Nanobody substitutions against an Actinomycetes DUF3052 domain-containing protein

A tryptophan on a β-strand stood out in an otherwise largely helical site on the target, a DUF3052 domain-containing protein from Actinomycetes. The binder was a 123-residue nanobody. All structures and outcomes here were computed, and none was checked by experiment.

Target sequence: MDDPPADADIVDRAVTADVVLSFVTAAAQVPDRIAGNADTIFPASALWILWPRKATGHVSDVDENLIRETALGLGLVDVKVAAVDDDWSGLKLVWRKENRHR

Starting nanobody: QVQLVESGGGLAQAGGSLRLSCAASGRTSSINLYAWFRQPPGKEREFVAAGFTGRDSTYYADSVKGRFTISRDNAKNTVYLQMNSLKPEDTAVYYCAAWARLANRPHRFYRYWGQGTQVTVSS

A model of the two together, with the target as the first chain:
């Protein structure tokens, strides 16, 4: 089981040795949040993108597919999805293995 | 490194169409992602559509699905936004954006904006 760190701050970004957490609440934020953290997680760290959970009644224009397609377009890949808590869903992104050597 | 210039904005009537262009120059082979954003009067900039240079996929905001189409002409290094069935709420300054890799650090991205083109839709 590979969950986001329990001690991460609830801000737009939190960083530990191996994981970056980034909260998004609007689709407009997604490209920059993924692109802007790509260098930080290179080559082997992870970026969790967190967005409001629709299953618990939250409304936002963020969806998992936007996050996945953006990641794939930038050379990353999603490796895990999770309900982080009652309010947040998360998608874990890493560099694709073939892109870790430049 | 990369410059983006939007064109094609103007005045349209509700139900009409416009085609926006975003011409890219400079290190265009390094661009991974193009997107259109818009800023309605008195509101924050919002996402409209995205396309990916190495992929077939596109993504659209719900408010424009079925009406707007993003496309690309690789020979001209130009991205388009075809806007059909225009509504007064589509009135905004439209911005093109691109995310491009650095030549010497391909895991780092820079974002570039165009200067915007005004679209006004009258009822």
């Amino acid at each position: 089981m590979d969950d986001p760190p329990a001690d991460a701050d609830i801000v737009d970004r939190a960083v530990t040795a191996d994981v970056v957490l980034s909260f998004v609440t609007a689709a407009a934020q997604v490209p920059d949040r993924i692109a802007g953290n790509a260098d930080t997680i290179f080559p082997a760290s992870a970026l969790w993108i967190l967005w409001p959970r629709k299953a618990t009644g939250h409304v936002s224009d963020v969806d998992e597919n936007l996050i996945r397609e953006t990641a794939l377009g930038l050379g990353l890949v999603d490796v895990k999805v999770a309900a982080v808590d009652d309010d947040w869903s998360g998608l874990k992104l890493v560099w694709r293995k073939e892109n870790r050597h430049r | 490194q990369v410059q983006l210039v939007e064109s094609g904005g103007g005045l349209a009537q509700a139900g009409g169409s416009l085609r926006l262009s975003c011409a890219a120059s400079g290190r265009t082979s390094s661009i991974n992602l193009y997107a259109w954003f818009r800023q309605p009067p008195g509101k924050e900039r919002e996402f409209v559509a995205a396309g990916f240079t190495g992929r077939d996929s596109t993504y659209y905001a719900d408010s424009v699905k079925g009406r707007f189409t993003i496309s690309r002409d690789n020979a001209k290094n130009t991205v388009y936004l075809q806007m059909n069935s225009l509504k007064p709420e589509d009135t905004a300054v439209y911005y093109c954006a691109a995310w491009a890799r650095l030549a010497n650090r391909p895991h780092r991205f820079y974002r570039y904006w165009g200067q915007g083109t005004q679209v006004t839709v009258s009822s």

Numbering runs sequentially along each chain and follows no antibody scheme. Each mutant was compared with the template, meaning the best design up to that point.

1. Thr53→Ser changed a CDR2 residue that had no consistent contact with the target. The substitution was predicted to improve binding, and the mutant became the template. Serine made no consistent contact either, so the contacts did not explain the gain.

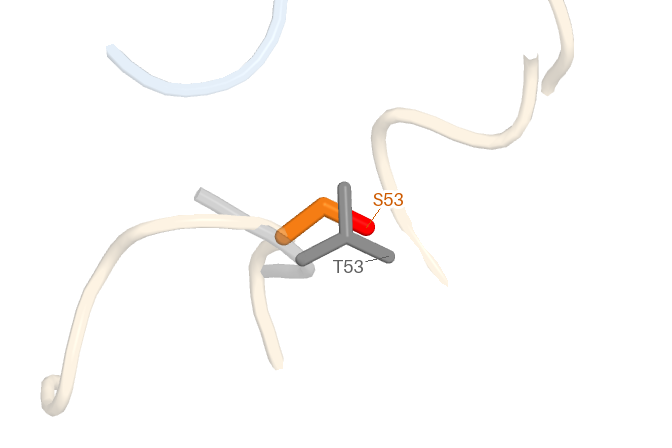
Thr53→Ser, with no target residue near enough to draw; close-ups show the old side chain in gray, the new one in orange and target residues in blue. Dashes in these pictures mark polar contacts in a single prediction; only those that persist from model to model count as bonds in the text.

2. Arg105→Phe and Arg111→Ile replaced CDR3 arginines that formed salt bridges with the target's Asp39 and Asp32, respectively. The pair was predicted to destabilize the complex severely. No reliable binding mode emerged. Hydrophobic side chains cannot pair with carboxylates, a likely cause, although neither substitution was tested alone.

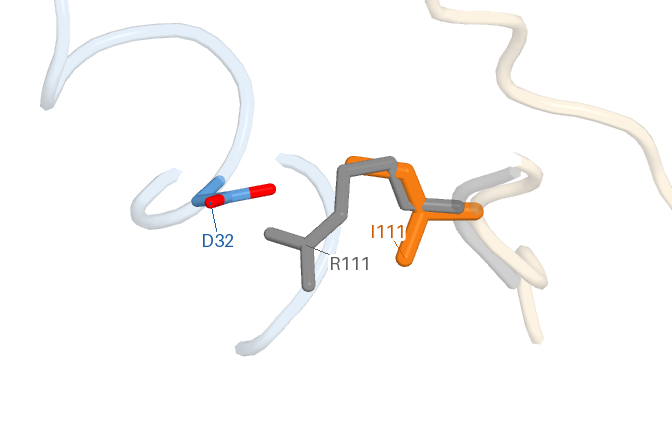
Arg111→Ile beside target Asp32.

3. Phe109→Trp enlarged a CDR3 side chain that rested against the target's Ala35, Ala38, Leu74 and Trp95. It was computed to be highly unfavorable. The mutant could not be placed with confidence, perhaps because the indole was too bulky for this hydrophobic pocket.

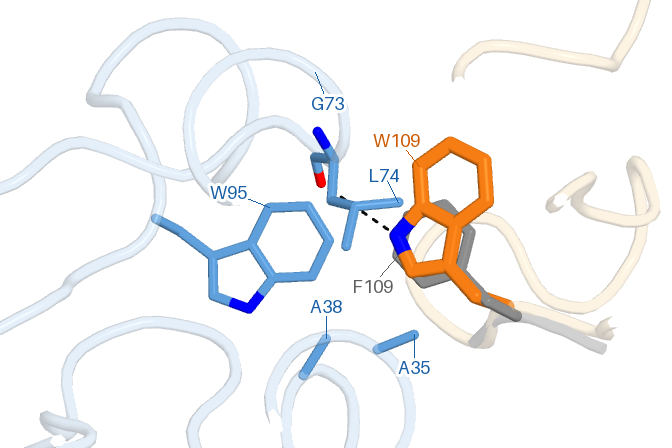
Phe109→Trp among target Ala35, Ala38, Gly73, Leu74 and Trp95.

4. Ser57→Val altered a CDR2 residue that hydrogen-bonded to the target's Glu69. The modelled interface deteriorated. Valine still touched Glu69 but had no hydroxyl to offer it, which probably accounted for the loss.

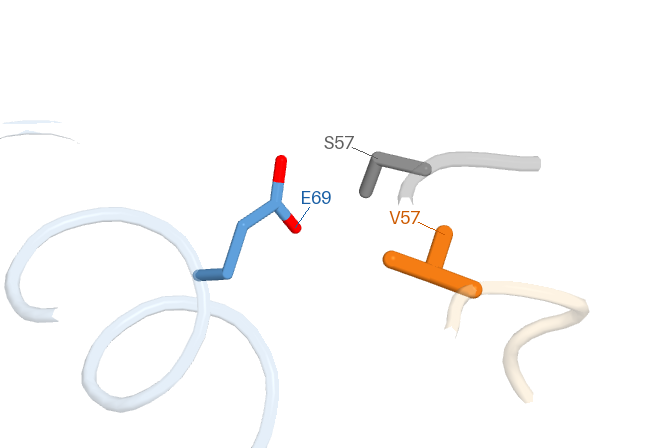
Ser57→Val beside target Glu69.

5. Leu33→Met exchanged a CDR1 side chain lying against the target's Pro31. The change was predicted to stabilize the complex and was carried forward. Methionine kept that contact and also reached target Thr70, suggesting that a longer, unbranched chain filled the space better.

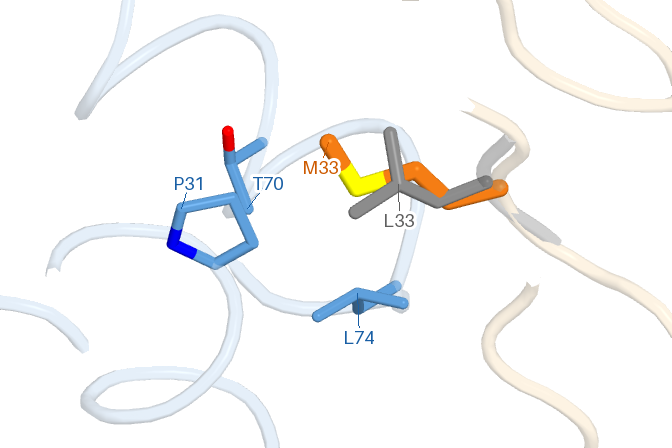
Leu33→Met with target Pro31, Thr70 and Leu74.

6. Leu102→Val shortened a CDR3 residue with no lasting target contact. This was predicted to be neutral, and leucine stayed. Valine likewise remained off the interface. The binder's His107 gained a hydrogen bond to the backbone of target Asn99, without evident benefit.

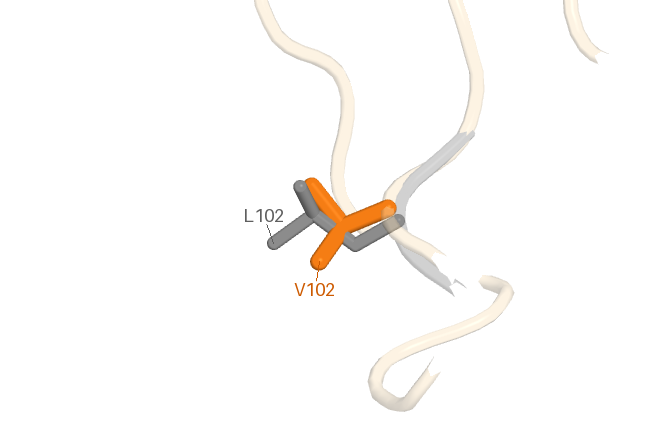
Leu102→Val, with no target residue close enough to show.

7. Trp99→His changed a CDR3 residue that lay against the target's Pro31 and Ala35 and hydrogen-bonded to its Asp32. Binding was predicted to be greatly impaired. Histidine retained these contacts, but the binder's Arg105 lost its salt bridge to target Asp39. The smaller ring may have buried less surface and supported the loop less well.

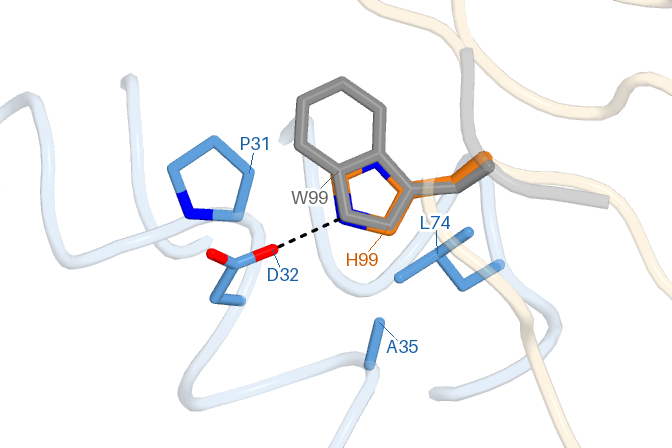
Trp99→His with target Pro31, Asp32, Ala35 and Leu74.

8. Ser57→Asn in CDR2 accompanied His107→Tyr in CDR3. The serine had hydrogen-bonded to target Glu69; the histidine had contacted target Phe42, Trp95 and Arg102 and made a backbone-to-backbone hydrogen bond with Asp39. The combination was predicted to be strongly deleterious. Both hydrogen bonds survived, and tyrosine exchanged the Arg102 contact for packing against Asp39, while binder Arg108 gained a salt bridge to that aspartate. These contacts did not explain so large a loss, and neither substitution could be singled out.

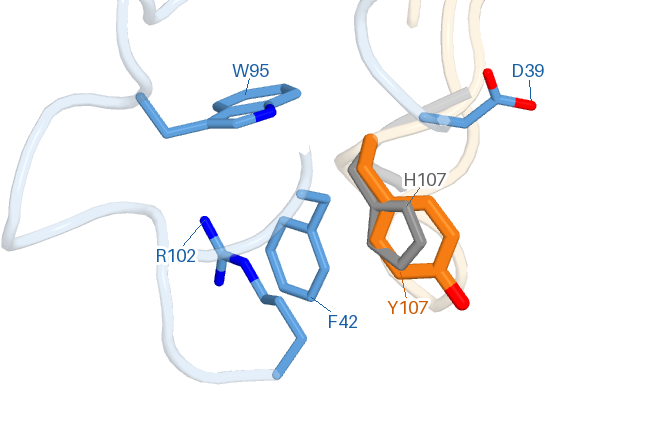
His107→Tyr with target Asp39, Phe42, Trp95 and Arg102.

9. Tyr59→His was combined with Phe109→Val. The CDR2 tyrosine had covered target Asp63, Asn65 and Leu66 and hydrogen-bonded to Asp63, while the phenylalanine occupied the pocket beside target Trp95. The mutant was computed to be unfavorable. Histidine kept the packing but not the hydrogen bond, valine no longer reached Ala38 or Trp95, and binder Arg105 lost its salt bridge. Either smaller side chain could have been responsible.

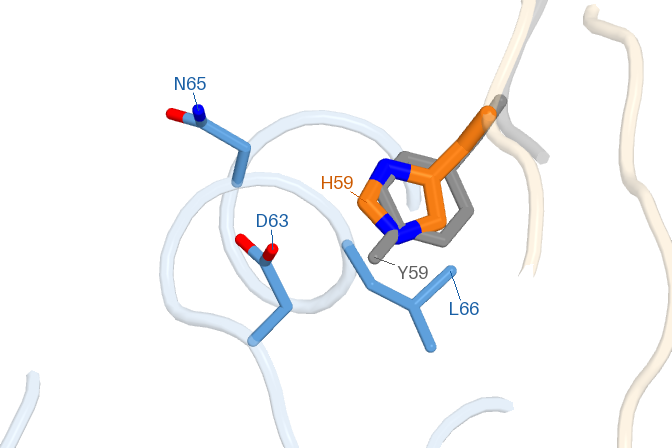
Tyr59→His with target Asp63, Asn65 and Leu66.

10. Pro106→Asn and Phe109→Tyr both fell in CDR3, where the proline only grazed target Arg102 and the phenylalanine filled its hydrophobic pocket. The modelled interface deteriorated sharply, leaving no dependable placement of the nanobody. A hydroxyl may have fitted the pocket poorly, or the loop may have loosened without proline; this mutant could not separate the two.

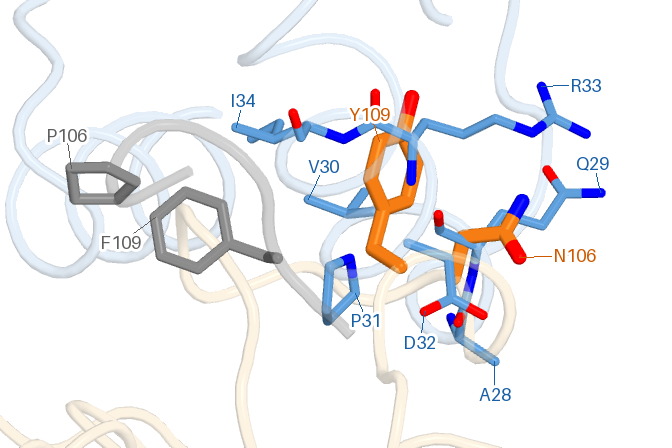
Phe109→Tyr and Pro106→Asn, laid onto the template's pose, with target residues Ala28 through Ile34.

11. Asn32→Ala in CDR1 came with His107→Gly in CDR3. The asparagine had hydrogen-bonded to the backbone of target Gly73, and the histidine had lain against target Phe42, Trp95 and Arg102. Together they were predicted to impair binding. Alanine only brushed Gly73 and Leu74, and glycine kept just the backbone hydrogen bond to Asp39. Lost ring packing was a plausible cause, though the CDR1 change may have contributed.

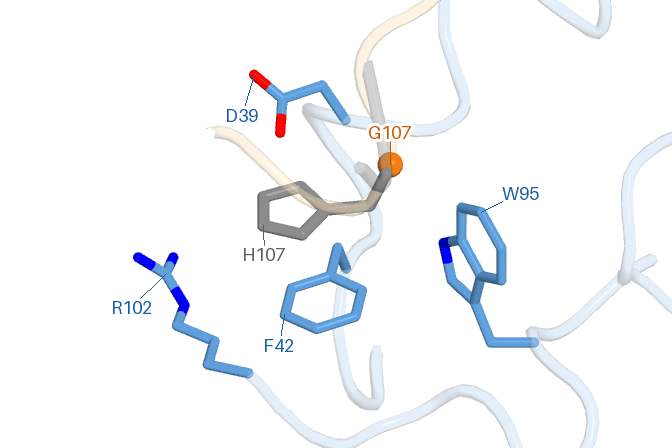
His107→Gly with target Asp39, Phe42, Trp95 and Arg102.

12. Met33→Ile replaced the CDR1 side chain spanning target Pro31 and Thr70. The substitution was predicted to destabilize the complex. Isoleucine lost both contacts and met target Leu74 instead. Like the original leucine, it was shorter than methionine and branched, which probably kept it from bridging those residues.

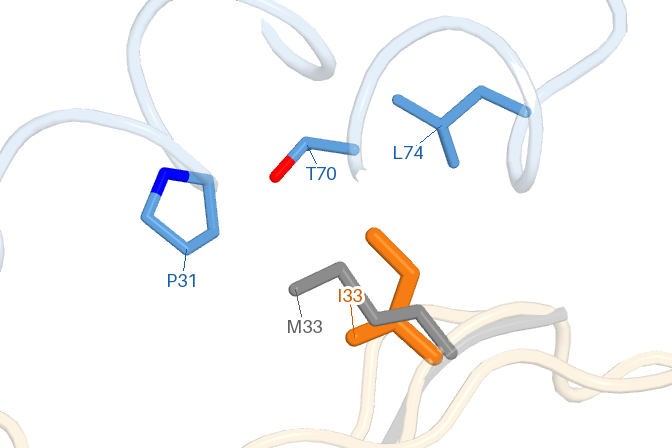
Met33→Ile with target Pro31, Thr70 and Leu74.

13. Phe109→Pro changed the CDR3 residue seated among target Ala35, Ala38, Leu74 and Trp95. It was predicted to be highly deleterious. Proline touched the alanines and leucine but not Trp95, and the salt bridge from binder Arg105 disappeared. Incomplete filling of the pocket and a constrained backbone may both have mattered.

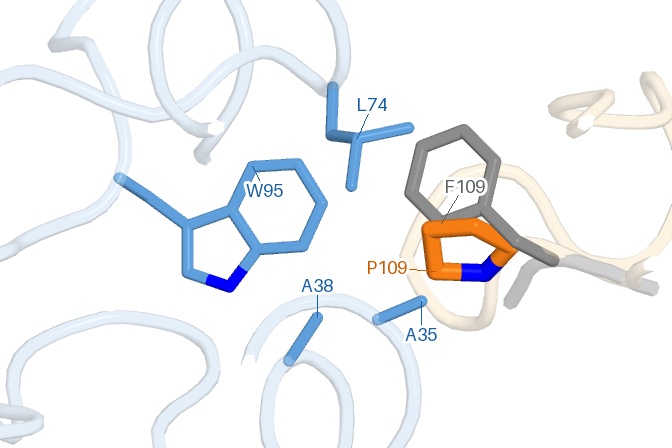
Phe109→Pro among target Ala35, Ala38, Leu74 and Trp95.

14. Asn32→Asp altered the CDR1 residue hydrogen-bonded to the backbone of target Gly73, and Tyr110→Lys altered a CDR3 residue with no regular target contact. The pair was predicted to be beneficial, and this mutant became the template. The new aspartate only skimmed Gly73 and Leu74, and the lysine made no regular contact. The hydrogen bond thus appeared dispensable, but the gain was unexplained and could not be assigned to either substitution.

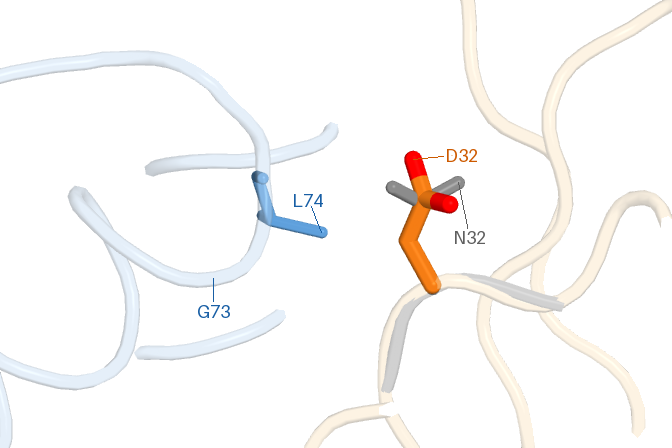
Asn32→Asp near target Gly73 and Leu74.

15. Arg108→Lys exchanged a CDR3 residue resting against target Asp39. Predicted binding was essentially unchanged, and arginine was retained. Lysine made the same contact, so either long, basic side chain seemed adequate. New contacts between binder Pro106 and target Arg102 brought no clear advantage.

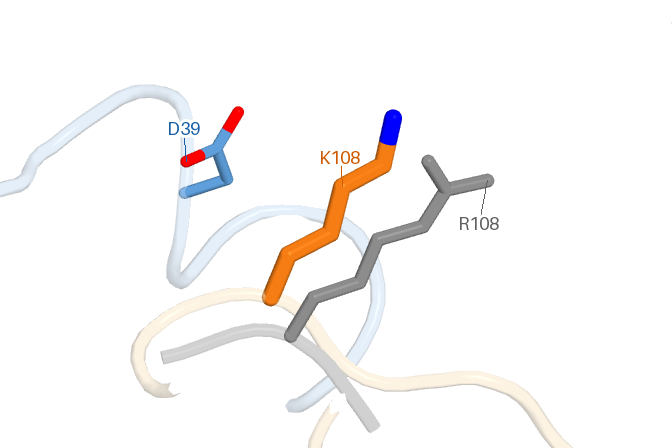
Arg108→Lys beside target Asp39.

16. Asp32→Glu lengthened the binder's CDR1 residue that lightly touched target Gly73 and Leu74. The effect was computed to be neutral, so the template stood. Glutamate remained just as peripheral, which probably explained the tolerance, although binder Arg101 gained a hydrogen bond to the backbone of Leu74.

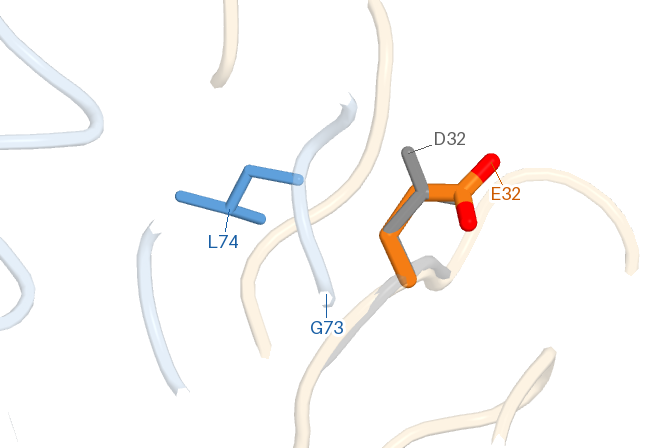
Asp32→Glu near target Gly73 and Leu74.

The best design was mutant 14, which carried Asn32→Asp, Leu33→Met, Thr53→Ser and Tyr110→Lys. Its interface was modelled with confidence, and it was predicted to bind far better than the starting nanobody.

Final nanobody: QVQLVESGGGLAQAGGSLRLSCAASGRTSSIDMYAWFRQPPGKEREFVAAGFSGRDSTYYADSVKGRFTISRDNAKNTVYLQMNSLKPEDTAVYYCAAWARLANRPHRFKRYWGQGTQVTVSS

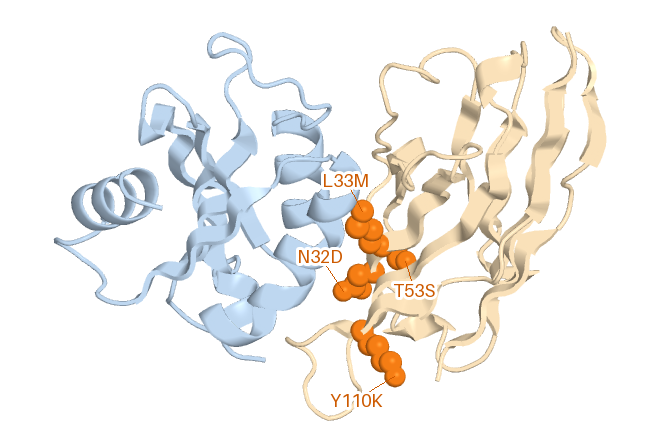
The whole final complex, with the target in pale blue, the binder in pale orange and side chains that differ from the start as orange spheres.

Against this target, the predictions favored a CDR3 that combined aromatic packing with positive charge. Phenylalanine at binder position 109 suited the pocket formed by target Ala35, Ala38, Leu74 and Trp95, and tryptophan at 99 suited the helix bearing Pro31, Asp32 and Ala35. His107 against target Phe42 and Trp95, and Arg105 and Arg111 paired with target Asp39 and Asp32, also appeared worth keeping, although they were changed only in double mutants.

Outside CDR3, the predictions favored a flexible methionine at binder position 33, spanning target Pro31 and Thr70, and a small hydrogen-bond donor at 57 facing Glu69. The binder's Tyr59 bonded to target Asp63, while its Phe37, Phe47, Phe52 and Arg55 contributed contacts that were never tested by substitution. Serine at 53 and the Asp32–Lys110 combination in the binder were favored for reasons the contacts did not reveal, and positions 32, 102 and 108 tolerated conservative changes.

The changes to avoid, by these predictions, were a larger or smaller residue at 109, a smaller ring at 99, a branched side chain at 33, valine at 57, and joint removal of the arginines at 105 and 111.